Mutating a minibinder against a DUF5666 domain-containing protein

The surface covered by the binder ran along a helix and across neighbouring beta strands, where hydrophobic side chains lay among charged ones. It belonged to a DUF5666 domain-containing protein from Candidatus Roizmanbacteria, and the binder was a helical design of 89 residues. All structures came from modelling, and the effects on binding were computed from them rather than measured.

Target sequence: MVSLLNTHIAFSQSPTIQDEELLNEEVTQLKEKIANKVQELKETQHAIAGVVASNDEKLMVINTESRGEMEIEIDGTLTEFFEVSGSNVKEIKQEDIDNKDYVFITGPEIADSITANAVYKDISYFVFSGKIAEVNNDDYSIRIITVDKSNIVLDIESSTDVQLMDIQTLETEKIGFSKLKEGDSIHGVVKRNTLEQNQDRFSAEDLLIIPNEYFIQ

Starting binder: MEEIIVLEVLDLIYKFYKKYGKNPGKPADSPEVQEFLKELEELKKKTKNKNVKFALQLLILFIENVGKHIAIIFFFIDKFLDFIEKFLK

Computed backbone of the complex, before any changes:
Amino acid sequence: MVSLLNTHIAFSQSPTIQDEELLNEEVTQLKEKIANKVQELKETQHAIAGVVASNDEKLMVINTESRGEMEIEIDGTLTEFFEVSGSNVKEIKQEDIDNKDYVFITGPEIADSITANAVYKDISYFVFSGKIAEVNNDDYSIRIITVDKSNIVLDIESSTDVQLMDIQTLETEKIGFSKLKEGDSIHGVVKRNTLEQNQDRFSAEDLLIIPNEYFIQ
Amino acid sequence: MEEIIVLEVLDLIYKFYKKYGKNPGKPADSPEVQEFLKELEELKKKTKNKNVKFALQLLILFIENVGKHIAIIFFFIDKFLDFIEKFLK
Repeated sequence: MVSLLNTHIAFSQSPTIQDEELLNEEVTQLKEKIANKVQELKETQHAIAGVVASNDEKLMVINTESRGEMEIEIDGTLTEFFEVSGSNVKEIKQEDIDNKDYVFITGPEIADSITANAVYKDISYFVFSGKIAEVNNDDYSIRIITVDKSNIVLDIESSTDVQLMDIQTLETEKIGFSKLKEGDSIHGVVKRNTLEQNQDRFSAEDLLIIPNEYFIQ
Repeated sequence: MEEIIVLEVLDLIYKFYKKYGKNPGKPADSPEVQEFLKELEELKKKTKNKNVKFALQLLILFIENVGKHIAIIFFFIDKFLDFIEKFLK
């Protein structure tokens, strides 16, 4: 995988020191071009999600699943704020976002500093990634260890869409509760719980399951 | 050659960002998202790199099954970009 161009060019001629240097330079230049393009995309639009820790006129702090606490710069004239409820969107003001709200933030990231183009307060869902740690057949629930090592419990309801990836074809199949198993990788969106007393138990909305067997092979 | 497919994917993402930078709330079944998914599927078929193919398939599956609105879709695109950066090192 390190020298993909090396394989194809070697079929047509005997390698020489000059030929090998040219192939290595071409691979290096291509990797640089890809890295530069990724950086350009992140400088154009980066996207993160998390729970609001503080919300001041010029600075919002959020706690994210993958990057911990992050500082987000707010531009008083450029940053737009939205409330999202499922697929419904309305424009709101910065002051309408409270601590503990769940937000998606998009905007350029330069040197680990994000300036928000848009902040989306999601009142319906949050996203997660993790592994299934326990399956409870008695109440149709599963316990998840998230990538940030938190534990959440998901209720699997008749409306929950659960898609299982086939490890050979990589296509998905809709499944029911009986096919959920401990150890599988699980990703999705869950309905936010508005009751403060139970912040670790949620109703699952859409789930994508990657069988553990994919990662063993 | 396989890295050229990665550049085509990145260009497709750039065009998608340009078109939808501040257009929240579009679901995965909108015509614009469906066009993006169709183009991703075609690039997935062209690549012979198993890691790139897997990453593209995951992105497609996340958008199709978990992409409740455009901000969630951008979030998954960002995870795909992180994956690509990791494999350049």

The binder's first helix lay along the target helix, its third crossed the strands, and its fourth reached both regions. Each mutant was made from the best design so far, the incumbent, and compared with it.

1. The first mutant combined p.Tyr14Glu in helix 1 with p.Ile73Val in helix 4, and the modelled interaction got stronger. Tyr14 had rested against target Leu41; glutamate kept that contact and added a salt bridge to target Lys37. Position 73 had no steady partner before or after, and a few contacts elsewhere were lost. The new charge pair was the likelier cause, although neither mutation was tested alone. Both were carried forward.

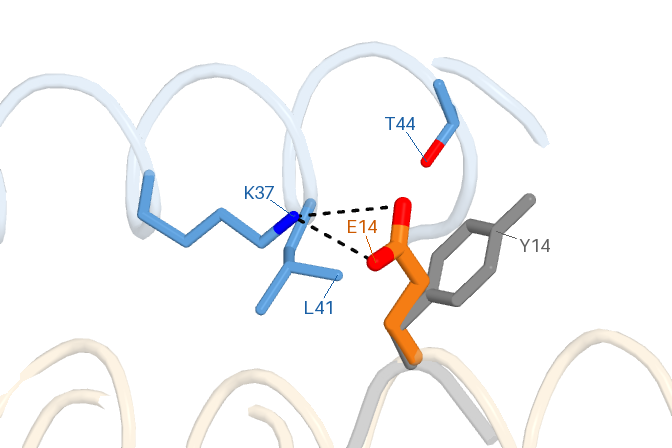
The p.Tyr14Glu site, with the old side chain in gray, the new one in orange, and target Lys37, Leu41 and Thr44 in blue. Here and below, any dashes link polar atoms that lie close in one sampled model; the text goes by what most predictions agree on, which may be fewer bonds.

2. With p.Lys79Gln in helix 4, computed binding stayed about level. Lysine had only grazed target Ser66, whereas glutamine leaned on target Met1, and binder Asp78 settled against target His46. The exchange brought no clear advantage, so Lys79 stayed.

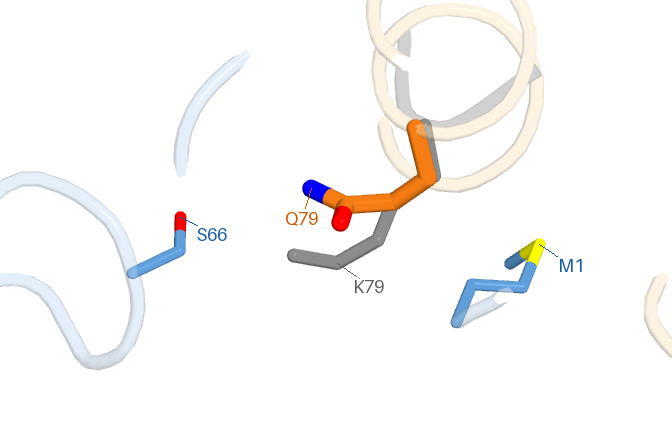
Binder p.Lys79Gln beside target Met1 and Ser66.

3. At the same position, p.Lys79Phe ranked worse and was discarded. The ring traded a marginal contact with target Ser66 for an equally marginal one with His187. Since lysine and glutamine performed alike, this site probably suited a flexible, polar side chain better than an aromatic ring with little to bury itself against.

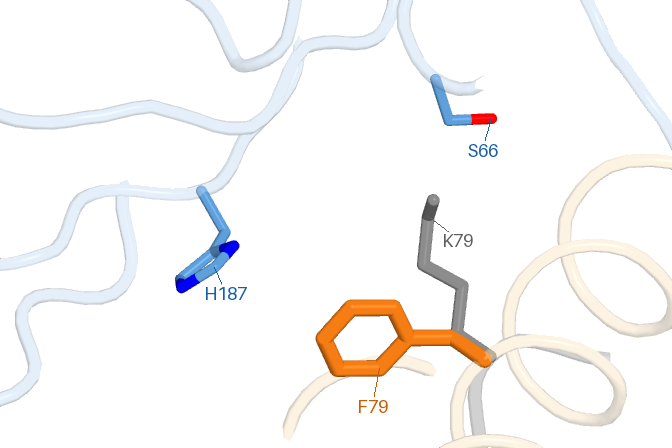
Binder p.Lys79Phe with target Ser66 and His187.

4. The predicted effect of p.Phe62Ser, in helix 3, was negative. Phenylalanine had covered target His187 and Leu208, but serine lost the histidine and scarcely reached the leucine. So short a side chain presumably left this part of the strands poorly covered. The incumbent was kept.

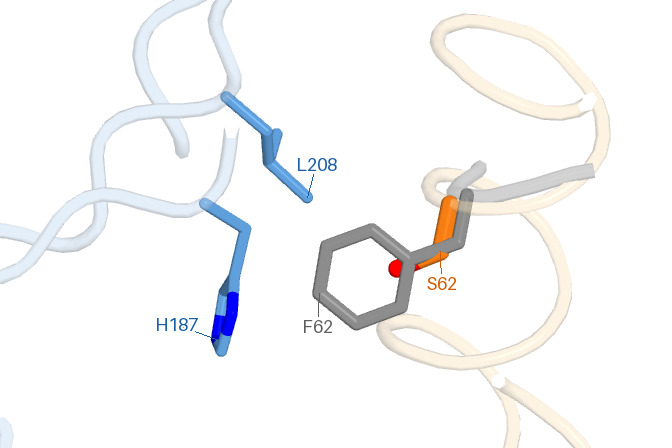
Target His187 and Leu208 around binder p.Phe62Ser.

5. Back in helix 1, p.Val6Ile sent computed binding up. Both side chains met target Ile34, and the only added contact was a distant one, between binder Asp78 and target His46. Isoleucine kept valine's branched shape while adding a carbon, which may have given a snugger hydrophobic fit. This mutant became the incumbent.

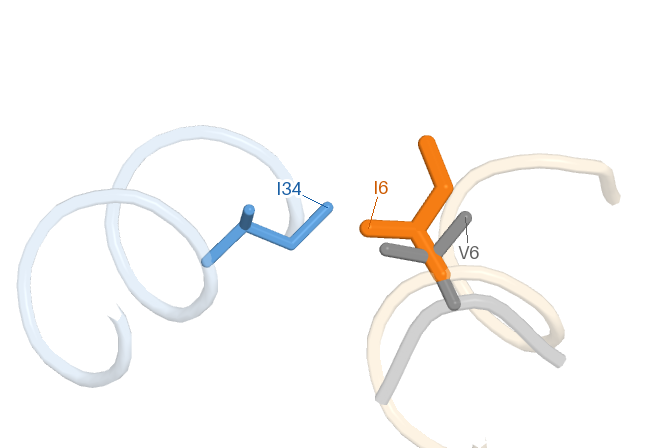
Binder p.Val6Ile next to target Ile34.

6. Together, p.Phe62Lys and p.Val66Leu in helix 3 strengthened the modelled interaction. Lys62 gave up target Leu208 but, unlike serine, was long enough to lie against His187. Leu66 retained valine's contacts with target Gly188 and Val189 and extended to His187, Asp206 and Leu207. That wider coverage offered a plausible explanation, but whether lysine helped or was merely offset by leucine remained open. Both mutations entered the incumbent.

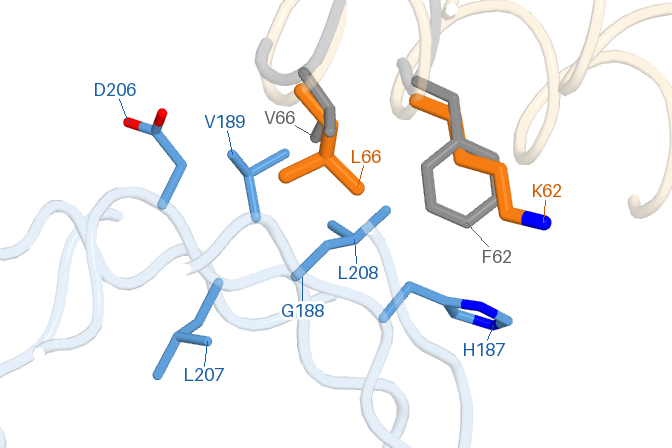
Binder p.Val66Leu and p.Phe62Lys among target His187, Gly188, Val189, Asp206, Leu207 and Leu208.

7. The helix 4 mutation p.Ala71Gly left the ranking essentially unchanged. Without alanine's methyl group, the position only brushed target Phe104 and Tyr120. Nearby, binder Ile70 came against Tyr120, and binder Pro24 swapped its packing on that ring for a backbone hydrogen bond, while some other loop contacts disappeared. Gains and losses may have cancelled, and alanine was retained.

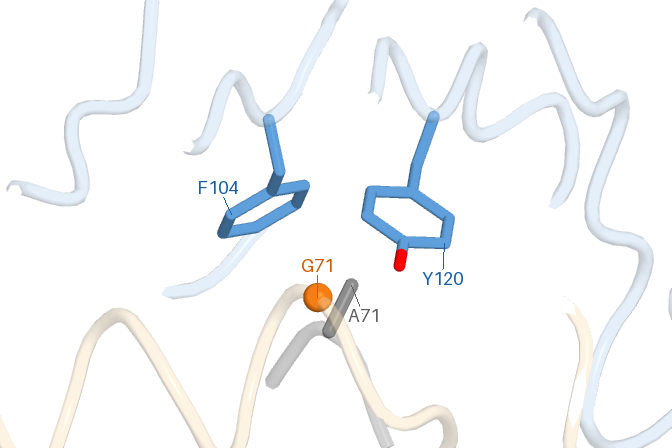
Binder p.Ala71Gly near target Phe104 and Tyr120.

8. Pairing p.Asn65Leu in helix 3 with p.Phe75Leu in helix 4 had a neutral predicted effect. Asn65 had hovered near target Asp161, Gln163 and Asp206, and leucine made firmer contact with Gln163. Leu75 held on to target Ile48, Ala49 and Phe104 but lost Val127, so a smaller hydrophobic residue seemed to do most of the ring's work. Neither mutation was kept.

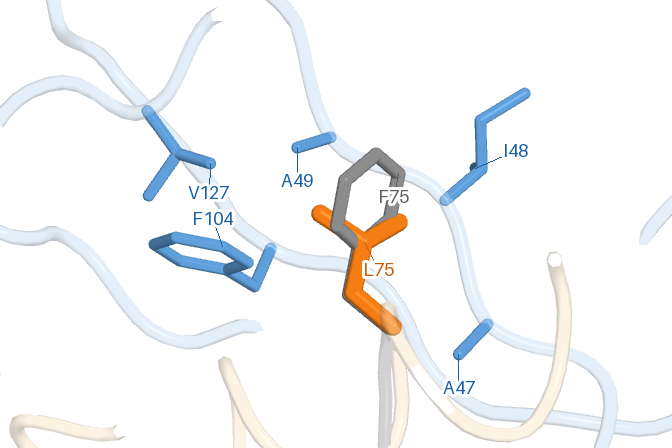
Binder p.Phe75Leu with target Ala47, Ile48, Ala49, Phe104 and Val127.

9. Computed binding hardly moved with p.Asp78Gln in helix 4 and p.Lys89Gln at the binder's C terminus. Gln78 preserved the hydrogen bond to target His46 and stayed close against His46 and Ala47, but lost aspartate's bond to the Ala47 backbone. Position 89 had no lasting contact in either form. The negative charge at 78 appeared dispensable, and the incumbent stood.

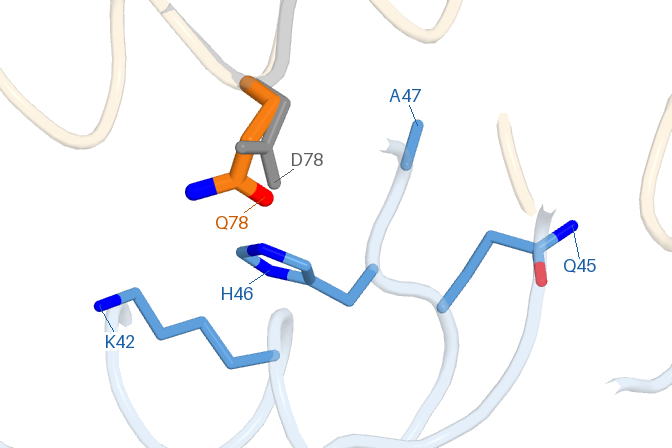
Target Lys42, Gln45, His46 and Ala47 around binder p.Asp78Gln.

10. A mutant carrying p.Phe54Tyr in helix 3 and p.Phe75Met in helix 4 ranked alongside the incumbent and did not replace it. Tyrosine occupied the same patch of target Met165, Ile210, Tyr214 and Phe215, with no new hydrogen bond to the target. Met75 kept target Phe104 and Val127 but released Ile48 and Ala49, and some contacts elsewhere lapsed. Binder Phe76 now reached Val127, perhaps compensating.

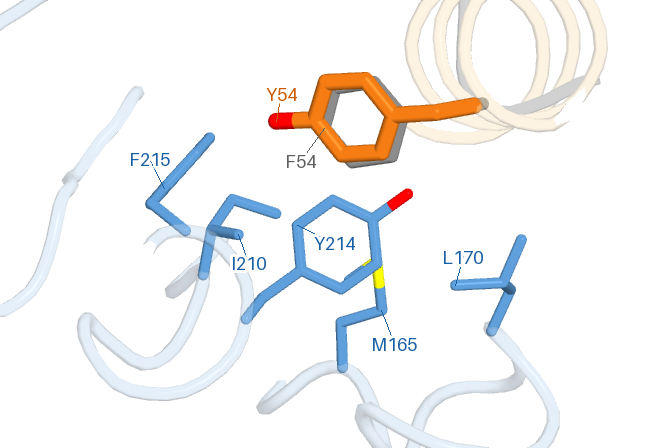
Binder p.Phe54Tyr among target Met165, Leu170, Ile210, Tyr214 and Phe215.

11. Next, p.Ala71Gly returned with p.Leu88Ile, also in helix 4, and the modelled interaction was about as strong as before. Glycine again drew back from target Phe104 and Tyr120, with the same rearrangement around it. Ile88 stayed on target Ile34 and Ala35 but lost Lys31, suggesting that the nonpolar partners were sufficient. The pair was set aside.

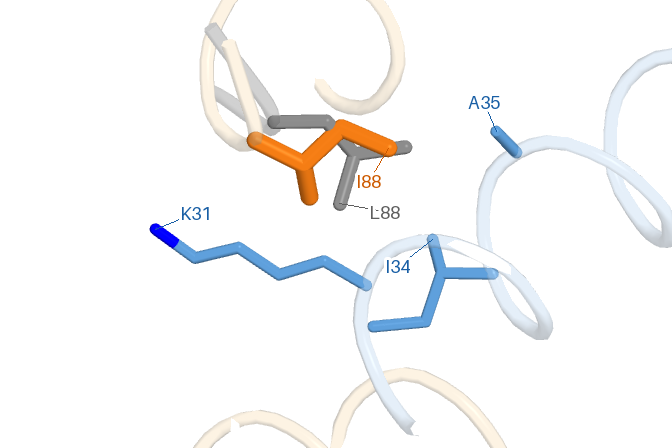
Binder p.Leu88Ile beside target Lys31, Ile34 and Ala35.

12. Combining p.Asn65Leu with p.Ile70Pro made no appreciable difference to computed binding. Leu65 once more replaced asparagine's glancing contacts with a closer one to target Gln163, while neither residue at 70 steadily engaged the target. Proline often disrupts helices, but here it sat at the start of helix 4, where it was probably easier to accommodate. The incumbent remained.

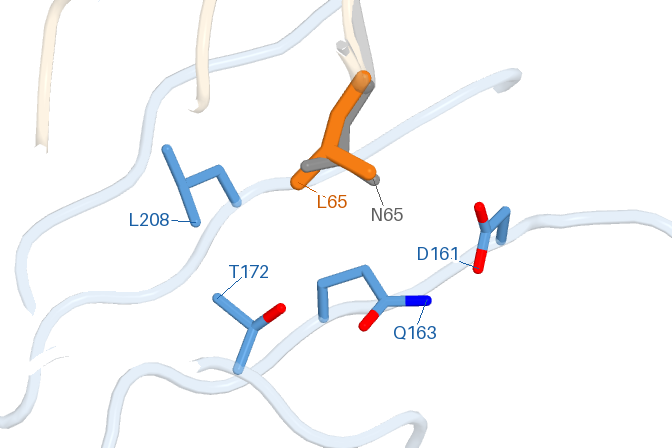
Binder p.Asn65Leu with target Asp161, Gln163, Thr172 and Leu208.

13. For p.Glu14Gln in helix 1 and p.Lys22Met in the following loop, the predicted effect was roughly nil. Gln14 still lay against target Lys37 and Leu41, replacing the salt bridge with hydrogen bonds to Lys37 and Glu40. Lys22 had bridged to target Glu80, bonded to the Leu78 backbone and touched Asn117; methionine abandoned these for Gln45. Hydrogen bonding at 14 may therefore have served as well as charge, although opposing effects could not be excluded. Neither change was adopted.

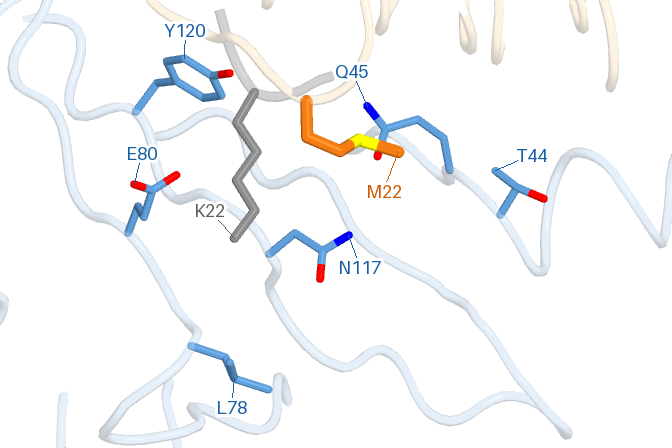
Binder p.Lys22Met amid target Thr44, Gln45, Leu78, Glu80, Asn117 and Tyr120.

14. The helix 1 mutations p.Glu3Ser and p.Tyr17Glu produced a near tie in the ranking. Ser3 kept target Leu30 but fell short of Lys31 and Ile34. Glu17 kept target Gln45 but lost Leu41, which also parted from binder Ile13. These flanking contacts apparently contributed little overall, and the incumbent was unchanged.

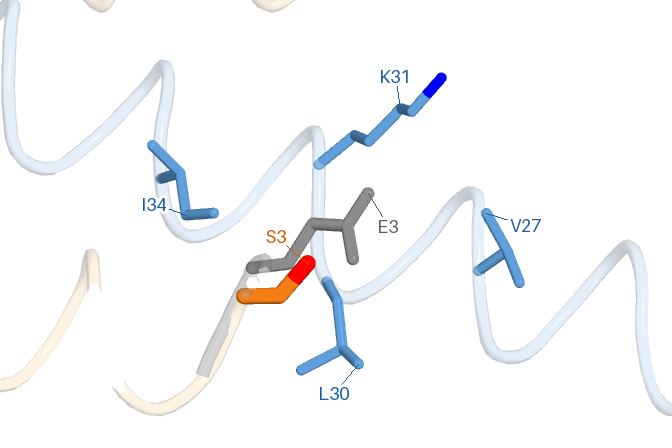
Target Val27, Leu30, Lys31 and Ile34 near binder p.Glu3Ser.

15. In the same helix, p.Ile6Met with p.Ile13Phe left the modelled interaction much as it was. Methionine met target Ile34 as isoleucine had, consistent with a preference for something nonpolar and larger than valine. Phe13 only skimmed target Leu41, against which isoleucine had rested, so extra bulk bought no extra coverage. The mutant was not taken forward.

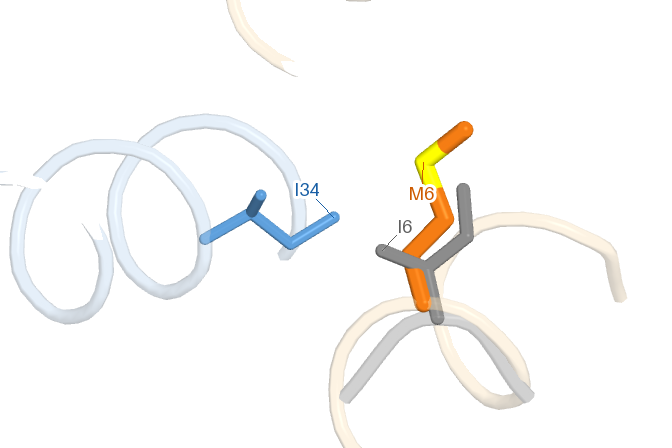
Binder p.Ile6Met alongside target Ile34.

16. On its own, p.Leu88Ile held computed binding about steady. Contact with target Lys31 was again lost while Ile34 and Ala35 remained covered, which suggested that either isomer fitted this end of helix 4. Leucine stayed.

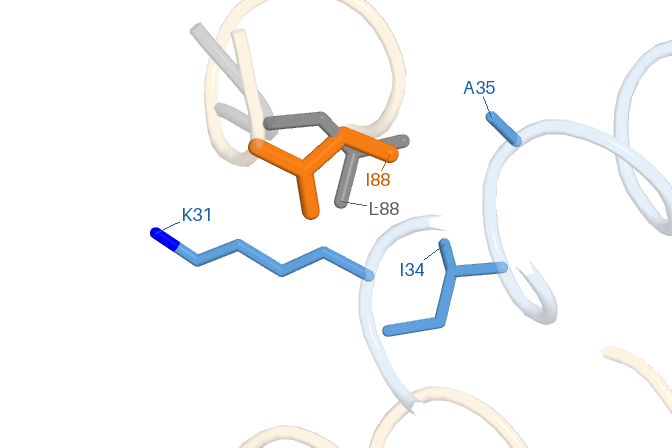
Target Lys31, Ile34 and Ala35 around binder p.Leu88Ile.

The best design overall was the sixth mutant, which carried p.Val6Ile, p.Tyr14Glu, p.Phe62Lys, p.Val66Leu and p.Ile73Val. It ranked far better than the start, and its interface was predicted with confidence.

Final binder: MEEIIILEVLDLIEKFYKKYGKNPGKPADSPEVQEFLKELEELKKKTKNKNVKFALQLLILKIENLGKHIAIVFFFIDKFLDFIEKFLK

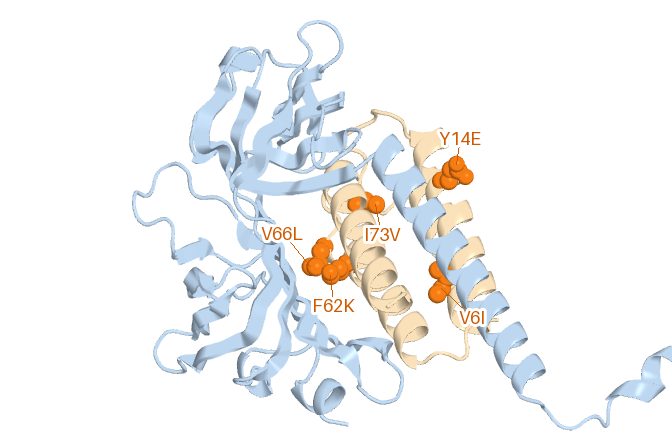
The whole final complex, with the target in pale blue, the binder in pale orange and the side chains that differ from the start as orange spheres.

Along the target helix, the predictions favored hydrophobic coverage of Ile34, Val38 and Leu41. This came from isoleucine or methionine at binder position 6 and leucine or isoleucine at 88, together with Leu10 and Leu81, which were never varied. At 14, they favored a polar partner for target Lys37, with glutamate or glutamine, each tested only beside another mutation.

On the strands, the favored designs placed binder Leu66 across target His187 to Val189, an aromatic ring at 54 and a sizeable hydrophobic residue at 75. Salt bridges from binder Lys68 to target Glu205 and Asp206, and from binder Asp82 and Glu85 to Lys42 on the target helix, persisted but went untested. The choices to avoid, by these predictions, were phenylalanine in place of a flexible polar residue at 79, and a residue as short as serine at 62, where longer side chains reached target His187.